Antibody Fv variants against a Sphingomonas UrcA family protein

The site on this UrcA family protein from Sphingomonas is a largely helical surface where aliphatic side chains lie beside polar and charged ones. An antibody must cover the greasy parts while compensating any polar groups it strips of water. Nothing here is measured in a lab: structures and outcomes alike are computed.

Target sequence: MILVSLMLALALAPPPSNGTPPAKAAWESCLQTFAQVESLGSKSDVTIAVGALAACSSDRDRYTKSLIREAGASPQTGQTAIERAQKQIAADQRDLTIRLLSFIRRARRT

Starting Fv: VH: QVQLVQSGAEVKKPGASVKVSCKAFGYTFTFSLLHWVRQAPGQGLEWVGWIFPYNGTTNYAQKFQGRVTMTRDTSISTAYMELSRLRSDDTAVYYCARLDTNELYFDIWGQGTMVTVSS VL: DIQMTQSPSSVSASVGDRVTIACRASESIGTELNWYQQRPGKAPQLLIYAASNLHSGVPSRFSGSGSGTDFTLTINSLQPEDFATYYCQQPDLLSSTFGGGTKLEIK

Structure prediction before any mutation:
Amino acid sequence: MILVSLMLALALAPPPSNGTPPAKAAWESCLQTFAQVESLGSKSDVTIAVGALAACSSDRDRYTKSLIREAGASPQTGQTAIERAQKQIAADQRDLTIRLLSFIRRARRT
Amino acid sequence: QVQLVQSGAEVKKPGASVKVSCKAFGYTFTFSLLHWVRQAPGQGLEWVGWIFPYNGTTNYAQKFQGRVTMTRDTSISTAYMELSRLRSDDTAVYYCARLDTNELYFDIWGQGTMVTVSS
Amino acid sequence: DIQMTQSPSSVSASVGDRVTIACRASESIGTELNWYQQRPGKAPQLLIYAASNLHSGVPSRFSGSGSGTDFTLTINSLQPEDFATYYCQQPDLLSSTFGGGTKLEIK
Repeated sequence: MILVSLMLALALAPPPSNGTPPAKAAWESCLQTFAQVESLGSKSDVTIAVGALAACSSDRDRYTKSLIREAGASPQTGQTAIERAQKQIAADQRDLTIRLLSFIRRARRT
Repeated sequence: QVQLVQSGAEVKKPGASVKVSCKAFGYTFTFSLLHWVRQAPGQGLEWVGWIFPYNGTTNYAQKFQGRVTMTRDTSISTAYMELSRLRSDDTAVYYCARLDTNELYFDIWGQGTMVTVSS
Repeated sequence: DIQMTQSPSSVSASVGDRVTIACRASESIGTELNWYQQRPGKAPQLLIYAASNLHSGVPSRFSGSGSGTDFTLTINSLQPEDFATYYCQQPDLLSSTFGGGTKLEIK
């Protein structure tokens, strides 16, 4: 009874607000799904990470190209906006790569 | 033969920057994390951070955030560590080290690069 | 960051002795702990990974044990080539840290 009520409360918690673009979330979902499956095998953590990053490159490209297109549509700050978008892309790649490596490590501790 | 070969010793003044190189041989450069570890004379080992040559992702120890930059050139299998705004307590041997392909340990180390910071 | 505390900072021993070196983590790290040996003027070399696994080519007189926060490296029947400095490491990819080292000197 208590465990079922706690699980229902967690399932009813609001999703994270609009802080994560859907295309970025799709990219991370691809990485985690690939890594979850591959973590059942014998490949090293870093080999799995390389495979995931390669396998999910179309989701990456979809997201990163959308950021560049949005930045290029800003005429008042076009060049500076493109530079900011490129810094955001690098930060997002770093964030997702680190999360991927951590995810693989956690998946293998069980 | 798997090995890491580093650039030669450097002497710098306080406030300058230094860039140390680490060239990889005998393995697929992009398939492993490359770490940097330093050791001040007579002192212990201190982890600086790593680069993932596959996509250039870096992660730095908090102590070095804002002063260290790690880069790589995959066309020549070479990683770089640049440390800016040098001070005398940055005097150390700087090692690059490869993370093992299967486990979390450093299986191959470079020979080390002595960086001396003095007035 | 996880702080790693080694003790003793130095030890003096004779060939044939049994030496034990301790490493303590400031929070639990499971069994994710490595031991390195460093001879003067050389890069470190791995001895033990994941608390207790001997790296390939390491003599069986070396052993590691522990989990959680308390770990030990034991050298049985000390040999002349074992006089070096020993470091523990917690290898977390987000923030890795080394112990301060234990210098093993000949008596």

Numbering is sequential along each chain. Binder residues carry VH or VL, and unprefixed residues belong to the target. Each variant is built on and compared with the current lead, initially the starting Fv.

VH F52Y adds a hydroxyl to a CDR-H2 ring that rests against Val46, Val50 and Thr97. Predicted affinity falls sharply relative to the current lead. No reliable pose emerges, but this mostly nonpolar spot may lack the room or a partner for the hydroxyl.

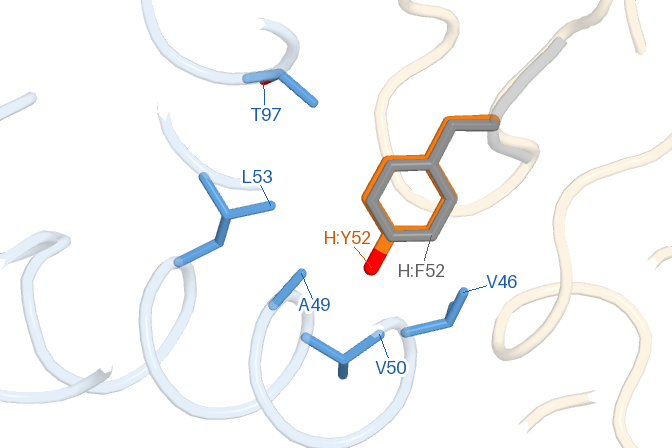
VH F52Y is overlaid on the earlier pose, with the old side chain gray, the new one orange, and target residues including Val46, Val50 and Thr97 blue. In every panel, a dashed line is a polar contact in that particular model; the description keeps to bonds found in a majority of the models.

VL E32Q neutralizes the CDR-L1 glutamate that forms a salt bridge with Arg105. The variant is predicted to be a severely compromised binder and cannot be placed with confidence. Glutamine is close to glutamate in size, so the missing charge is the likely cause.

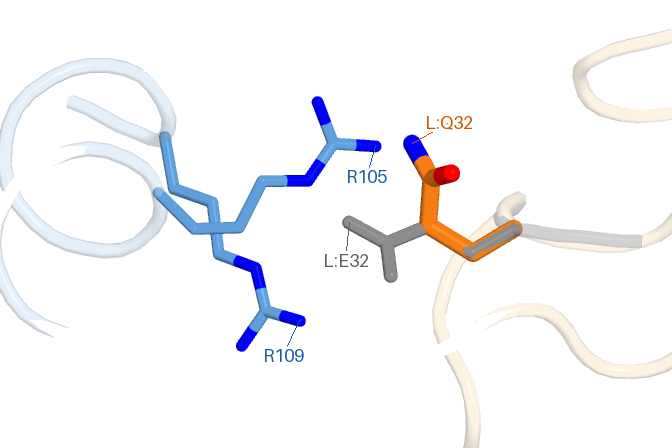
VL E32Q is overlaid on the earlier pose beside Arg105 and Arg109.

VH Y54F, N59S and T101Q come together. In CDR-H2, the tyrosine lies against Val50 and Leu53 and the asparagine grazes Ile98, while the CDR-H3 threonine's backbone hydrogen-bonds to Ser44. The modelled Fv holds the target much more tightly and becomes the current lead. VH Phe54 keeps the ring's contacts, VH Ser59 bonds to Arg94, and VH Gln101 bonds to Ser44 and, backbone to backbone, to Val46. Nearby, VH Thr57 gains a bond to Gln93 as VH Asn55 loses its bond to Thr97. No single mutation can take the credit.

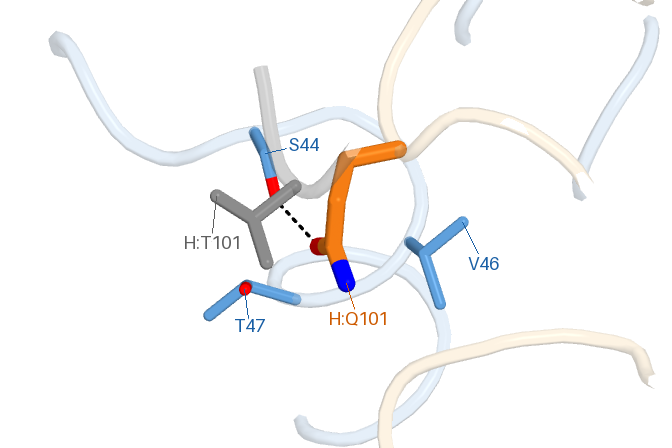
VH T101Q is shown with Ser44, Val46 and Thr47.

VH T58A and S59F replace a CDR-H2 threonine that skims Arg94 and the serine bonded to it. Computed affinity drops far below the current lead's, with no dependable pose. A bulky ring in place of a hydrogen-bonding group could be responsible, though the alanine may contribute.

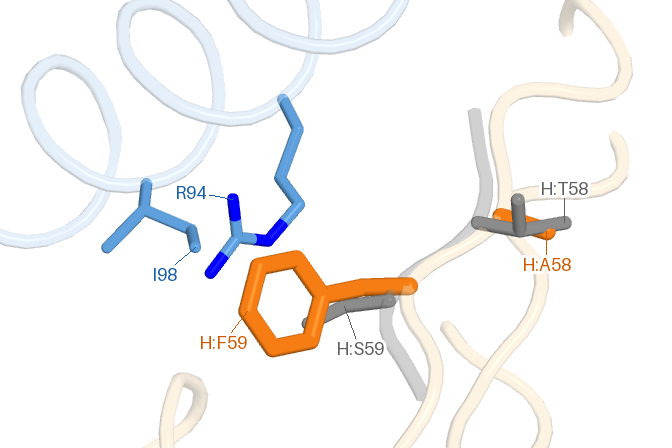
VH S59F and T58A are overlaid on the earlier pose near Arg94 and Ile98.

VH S32I enlarges a CDR-H1 residue in faint contact with Val46, while VH E103D shortens the CDR-H3 acid paired with Arg105 and Arg109. The prediction is a much poorer binder whose placement is uncertain. Aspartate may fall short of the arginines, or isoleucine may crowd its neighbours.

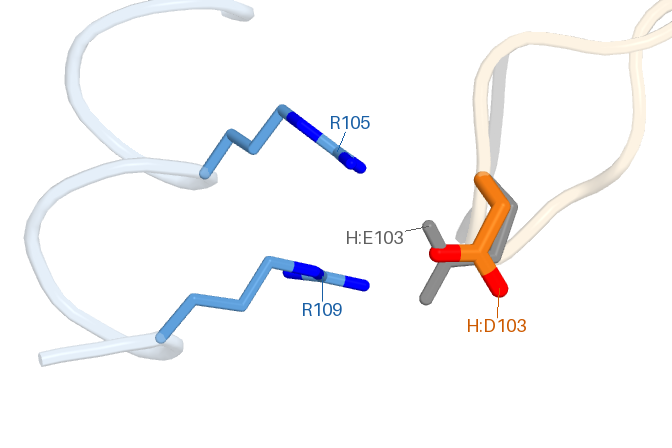
VH E103D is overlaid on the earlier pose beside Arg105 and Arg109.

VH F52S and F54E remove the rings that together cover Val46, Val50, Leu53 and Thr97. The Fv is expected to hold on more loosely than the current lead. It adopts a different pose, where VH Ser52 has no steady contact and VH Glu54 meets Thr47 and forms a salt bridge with Lys43. That ion pair apparently does not repay the lost hydrophobic packing.

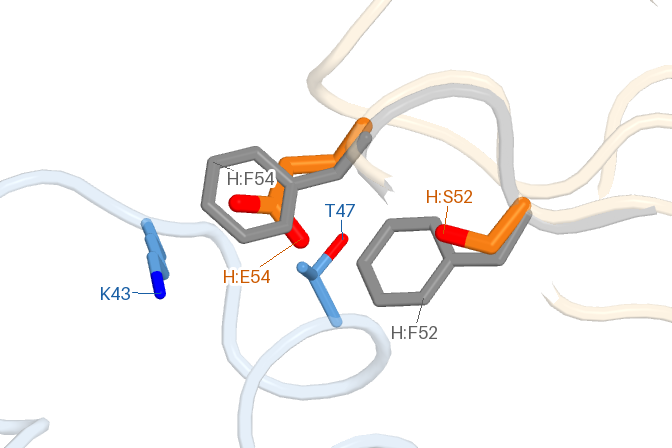
VH F54E and F52S are shown with Lys43 and Thr47, with the old binder overlaid on the new pose.

VH S59N replaces the serine bonded to Arg94, and VH L104Y replaces a CDR-H3 leucine lying against Arg105. Predicted affinity rises, making this the current lead. VH Tyr104 still contacts Arg105 and also hydrogen-bonds to Asp45, VH Asn59 settles against Ile98, and VH Asn55 regains Thr97. These gains seem to outweigh the losses, which include the VH Glu103 salt bridge to Arg105 and the VH Gln101 backbone bond to Val46.

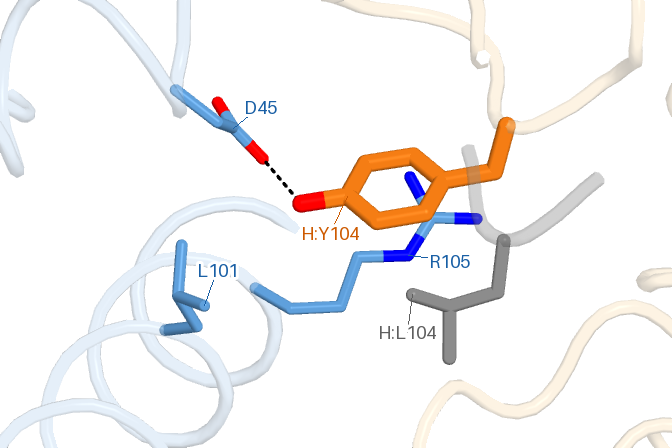
VH L104Y is shown with Asp45, Leu101 and Arg105.

VH N55S and N59D change CDR-H2 asparagines, the first touching Gln93 and bonded to Thr97, the second resting on Ile98. The variant is modelled as a greatly weakened binder. Both new side chains make only glancing contact, although VL Asp92 gains a salt bridge to Arg105. Losing the Thr97 bond, the Ile98 packing or both plausibly explains the decline.

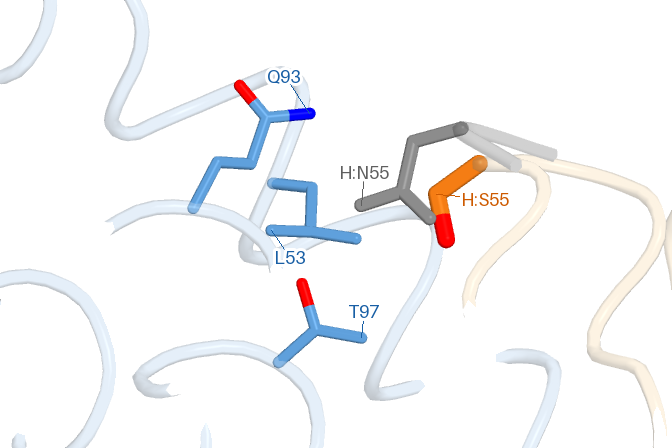
VH N55S is shown with Leu53, Gln93 and Thr97.

VH T58Q lengthens a residue at the fringe of Arg94 and Ile98, and VL E32K reverses the charge paired with Arg105 and Arg109. The computed hold is far looser than the current lead's, and no convincing pose forms. Repulsion between lysine and the arginines is the likeliest reason, consistent with VL E32Q.

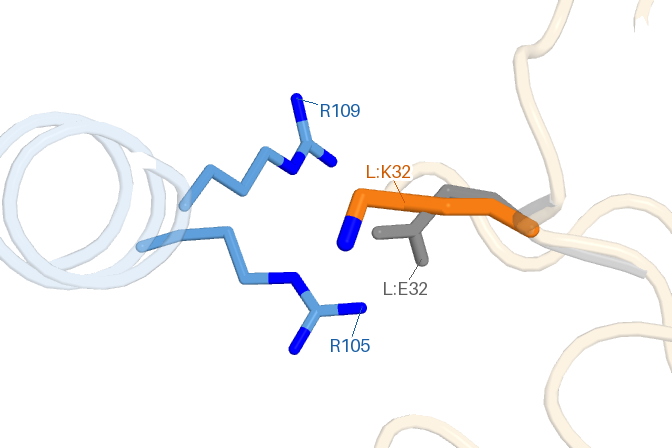
VL E32K is overlaid on the earlier pose beside Arg105 and Arg109.

VH Q101T shortens the glutamine that bonds to Ser44 and touches Val46. Predicted affinity increases, and the variant becomes the current lead. VH Thr101 sits against Asp45 and Val46 and hydrogen-bonds to the Val46 backbone, while VH Trp50 gains contact with Leu101 and VH Phe52 with Leu53. A short, hydroxyl-bearing side chain may let the Fv seat more closely.

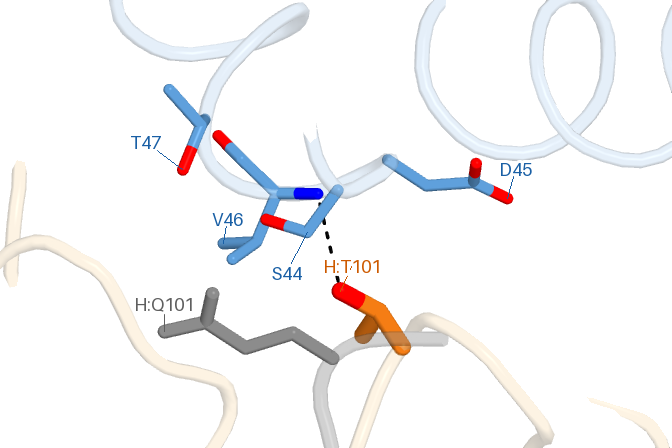
VH Q101T is shown with Ser44, Asp45, Val46 and Thr47.

VH N55D and Y104F alter the side chains that hydrogen-bond to Thr97 and Asp45, respectively. The predicted result is a much weaker binder than the current lead. VH Asp55 bonds to Gln93 instead, and VH Phe104 lies against Leu101 and Arg105, without the hydroxyl that engaged Asp45. The VH Thr58 backbone also releases Arg94. Either mutation could account for the loss.

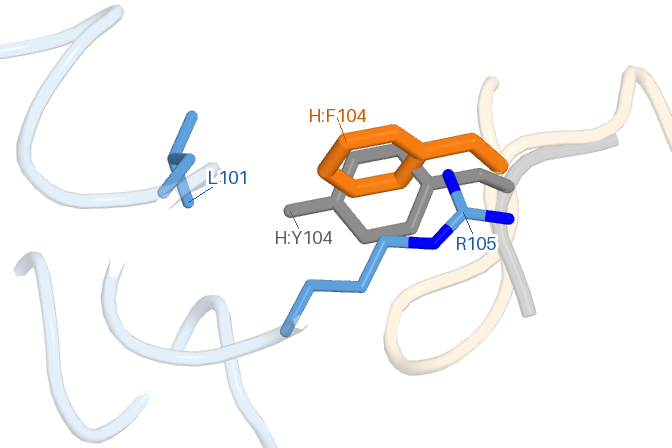
VH Y104F is shown with Leu101 and Arg105, with the old binder overlaid on the new pose.

VH F31L, L33W and N55R change a CDR-H1 ring on Thr47 and Val50, a CDR-H1 leucine on Leu101, and the asparagine bonded to Thr97. The Fv is expected to grip far more loosely than the current lead. With no trustworthy pose, crowding by tryptophan or an unwelcome positive charge remains conjecture.

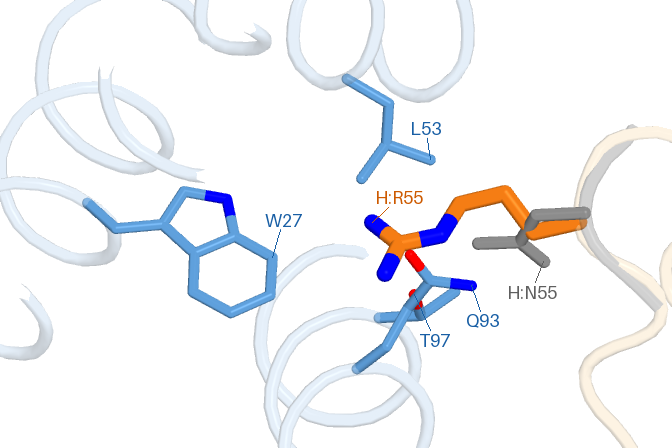
VH N55R is overlaid on the earlier pose near Trp27, Leu53, Gln93 and Thr97.

VH T101I puts a nonpolar branched side chain where threonine bonds to the Val46 backbone. Modelled affinity decreases steeply relative to the current lead. Isoleucine touches Ser44, Asp45 and Val46 but makes no hydrogen bond, and VH Phe52 loses Leu53. This suggests that extra hydrocarbon cannot substitute for a well-placed hydroxyl here.

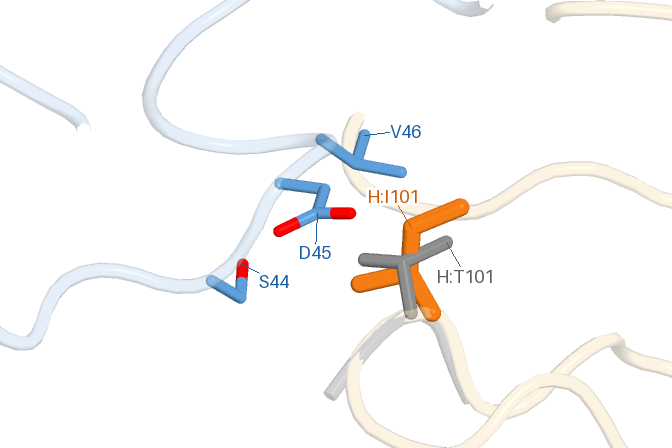
VH T101I is shown with Ser44, Asp45 and Val46.

VH T57Q, VH Y104E and VL P91Y replace the threonine against Arg94, Thr97 and Ile98, the tyrosine spanning Asp45 and Arg105, and a CDR-L3 proline whose backbone bonds to Arg105. The variant is computed to be a badly impaired binder with no settled pose. Glutamate may repel Asp45, but the effects cannot be separated.

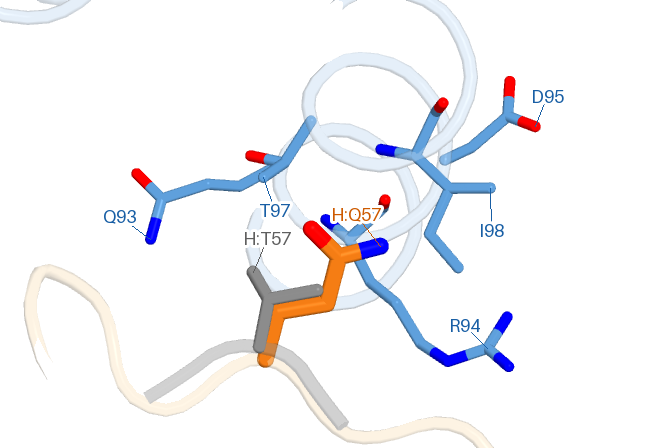
VH T57Q is overlaid on the earlier pose near Gln93, Arg94, Thr97 and Ile98.

VH Y104L, on its own, exchanges the tyrosine on Asp45 and Arg105 for the starting leucine. The predicted hold is much looser than the current lead's. Leucine keeps Arg105 but loses Asp45. The VH Thr101 side-chain bond to Val46 and the VL Pro91 bond to Arg105 also go, and new polar contacts elsewhere in CDR-H3 do not compensate. Tyrosine probably both engages Asp45 and helps position its neighbours.

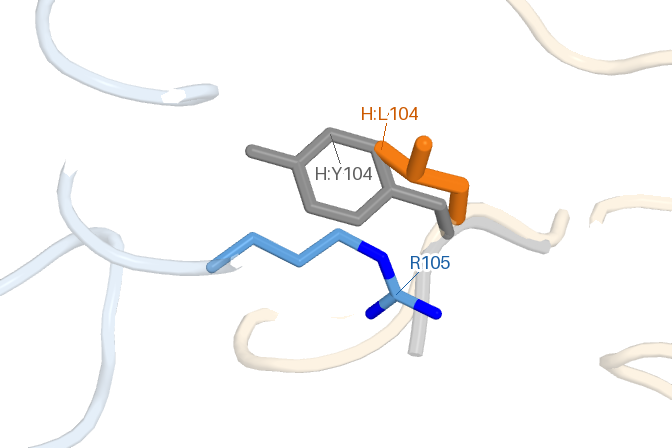
VH Y104L is shown with Arg105, with the old binder overlaid on the new pose.

VH F54Y, N102S and Y104L change the ring on Val50 and Leu53, a CDR-H3 asparagine against Ser44, and the tyrosine bonded to Asp45. Computed affinity falls far below the current lead's, and the pose is unresolved. The leucine is costly even alone, so this says little about the other mutations.

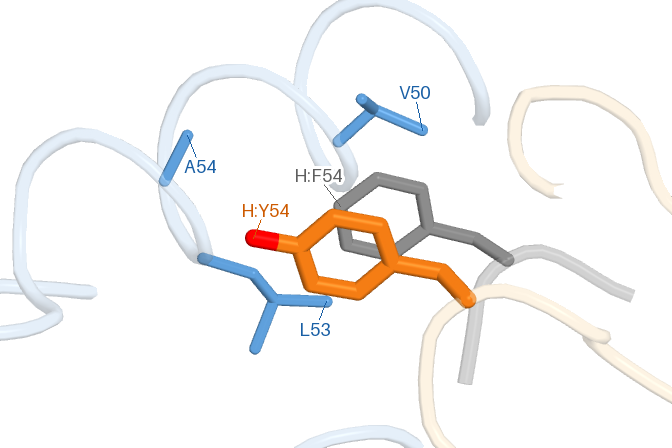
VH F54Y is shown with Val50, Leu53 and Ala54.

VH F31L, F52L and F54Y alter the phenylalanines around Val50, which between them also reach Val46, Thr47, Ala49, Leu53 and Thr97. The modelled Fv holds on about as tightly as the current lead, which stays. VH Leu31 keeps Val50 and VH Tyr54 keeps Val50 and Leu53, but VH Leu52 only brushes the patch. The contacts do not explain why thinner packing costs so little.

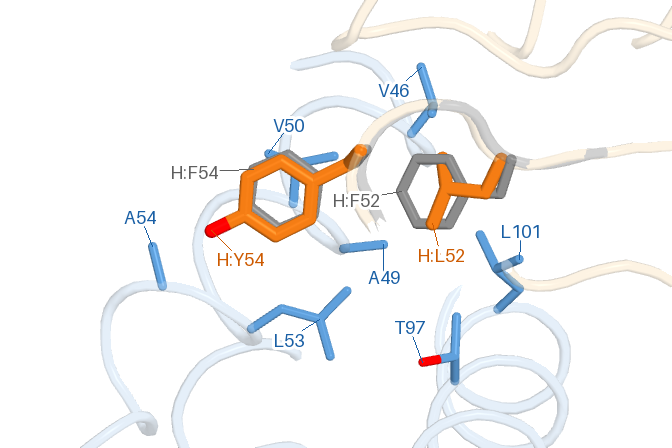
VH F52L and F54Y are shown with Val46, Val50, Leu53 and Thr97.

VH F31V shrinks the ring on Thr47 and Val50 to a small branched side chain. The variant is predicted to be equivalent to the current lead and is not carried forward. Valine keeps those contacts and adds Val46, suggesting that this position needs no aromatic ring.

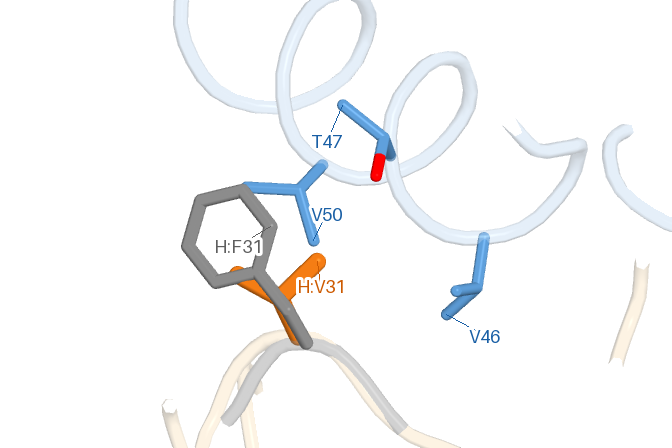
VH F31V is shown with Val46, Thr47 and Val50.

The best design overall is the lead established by VH Q101T, predicted to bind far better than the starting Fv. Because VH positions 59 and 101 return to their starting residues, it differs only by VH Y54F and L104Y.

Final Fv: VH: QVQLVQSGAEVKKPGASVKVSCKAFGYTFTFSLLHWVRQAPGQGLEWVGWIFPFNGTTNYAQKFQGRVTMTRDTSISTAYMELSRLRSDDTAVYYCARLDTNEYYFDIWGQGTMVTVSS VL: DIQMTQSPSSVSASVGDRVTIACRASESIGTELNWYQQRPGKAPQLLIYAASNLHSGVPSRFSGSGSGTDFTLTINSLQPEDFATYYCQQPDLLSSTFGGGTKLEIK

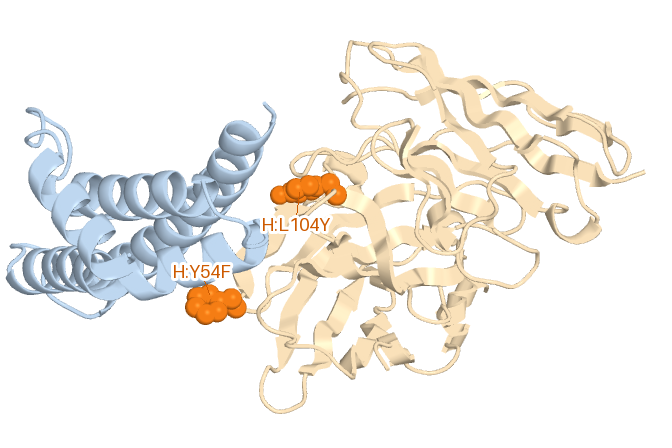
The final complex is shown with the target pale blue, the binder pale orange, and side chains that differ from the start as orange spheres.

The predictions favor hydrophobic cover over Val46, Val50 and Leu53, supplied by VH Phe31, Phe52 and Phe54. This cover has some latitude: valine serves at VH 31, as does the combination of leucines at VH 31 and 52 with tyrosine at VH 54. VH Leu33, Trp50 and Thr57 extend the packing toward Ile98 and Leu101, though none is tested alone.

The favored polar contacts are more specific. Single mutations support tyrosine at VH 104 to span Asp45 and Arg105, threonine at VH 101 to bond to the Val46 backbone, and glutamate at VL 32 to pair with Arg105 and Arg109. Asparagine at VH 55, bonded to Thr97, also looks worth keeping, although that evidence comes only from combined mutations.

The predictions argue against tyrosine at VH 52, replacing the hydrophobic cover with small polar or charged residues, neutralizing or reversing the charge at VL 32, and putting purely nonpolar side chains at VH 101 or 104.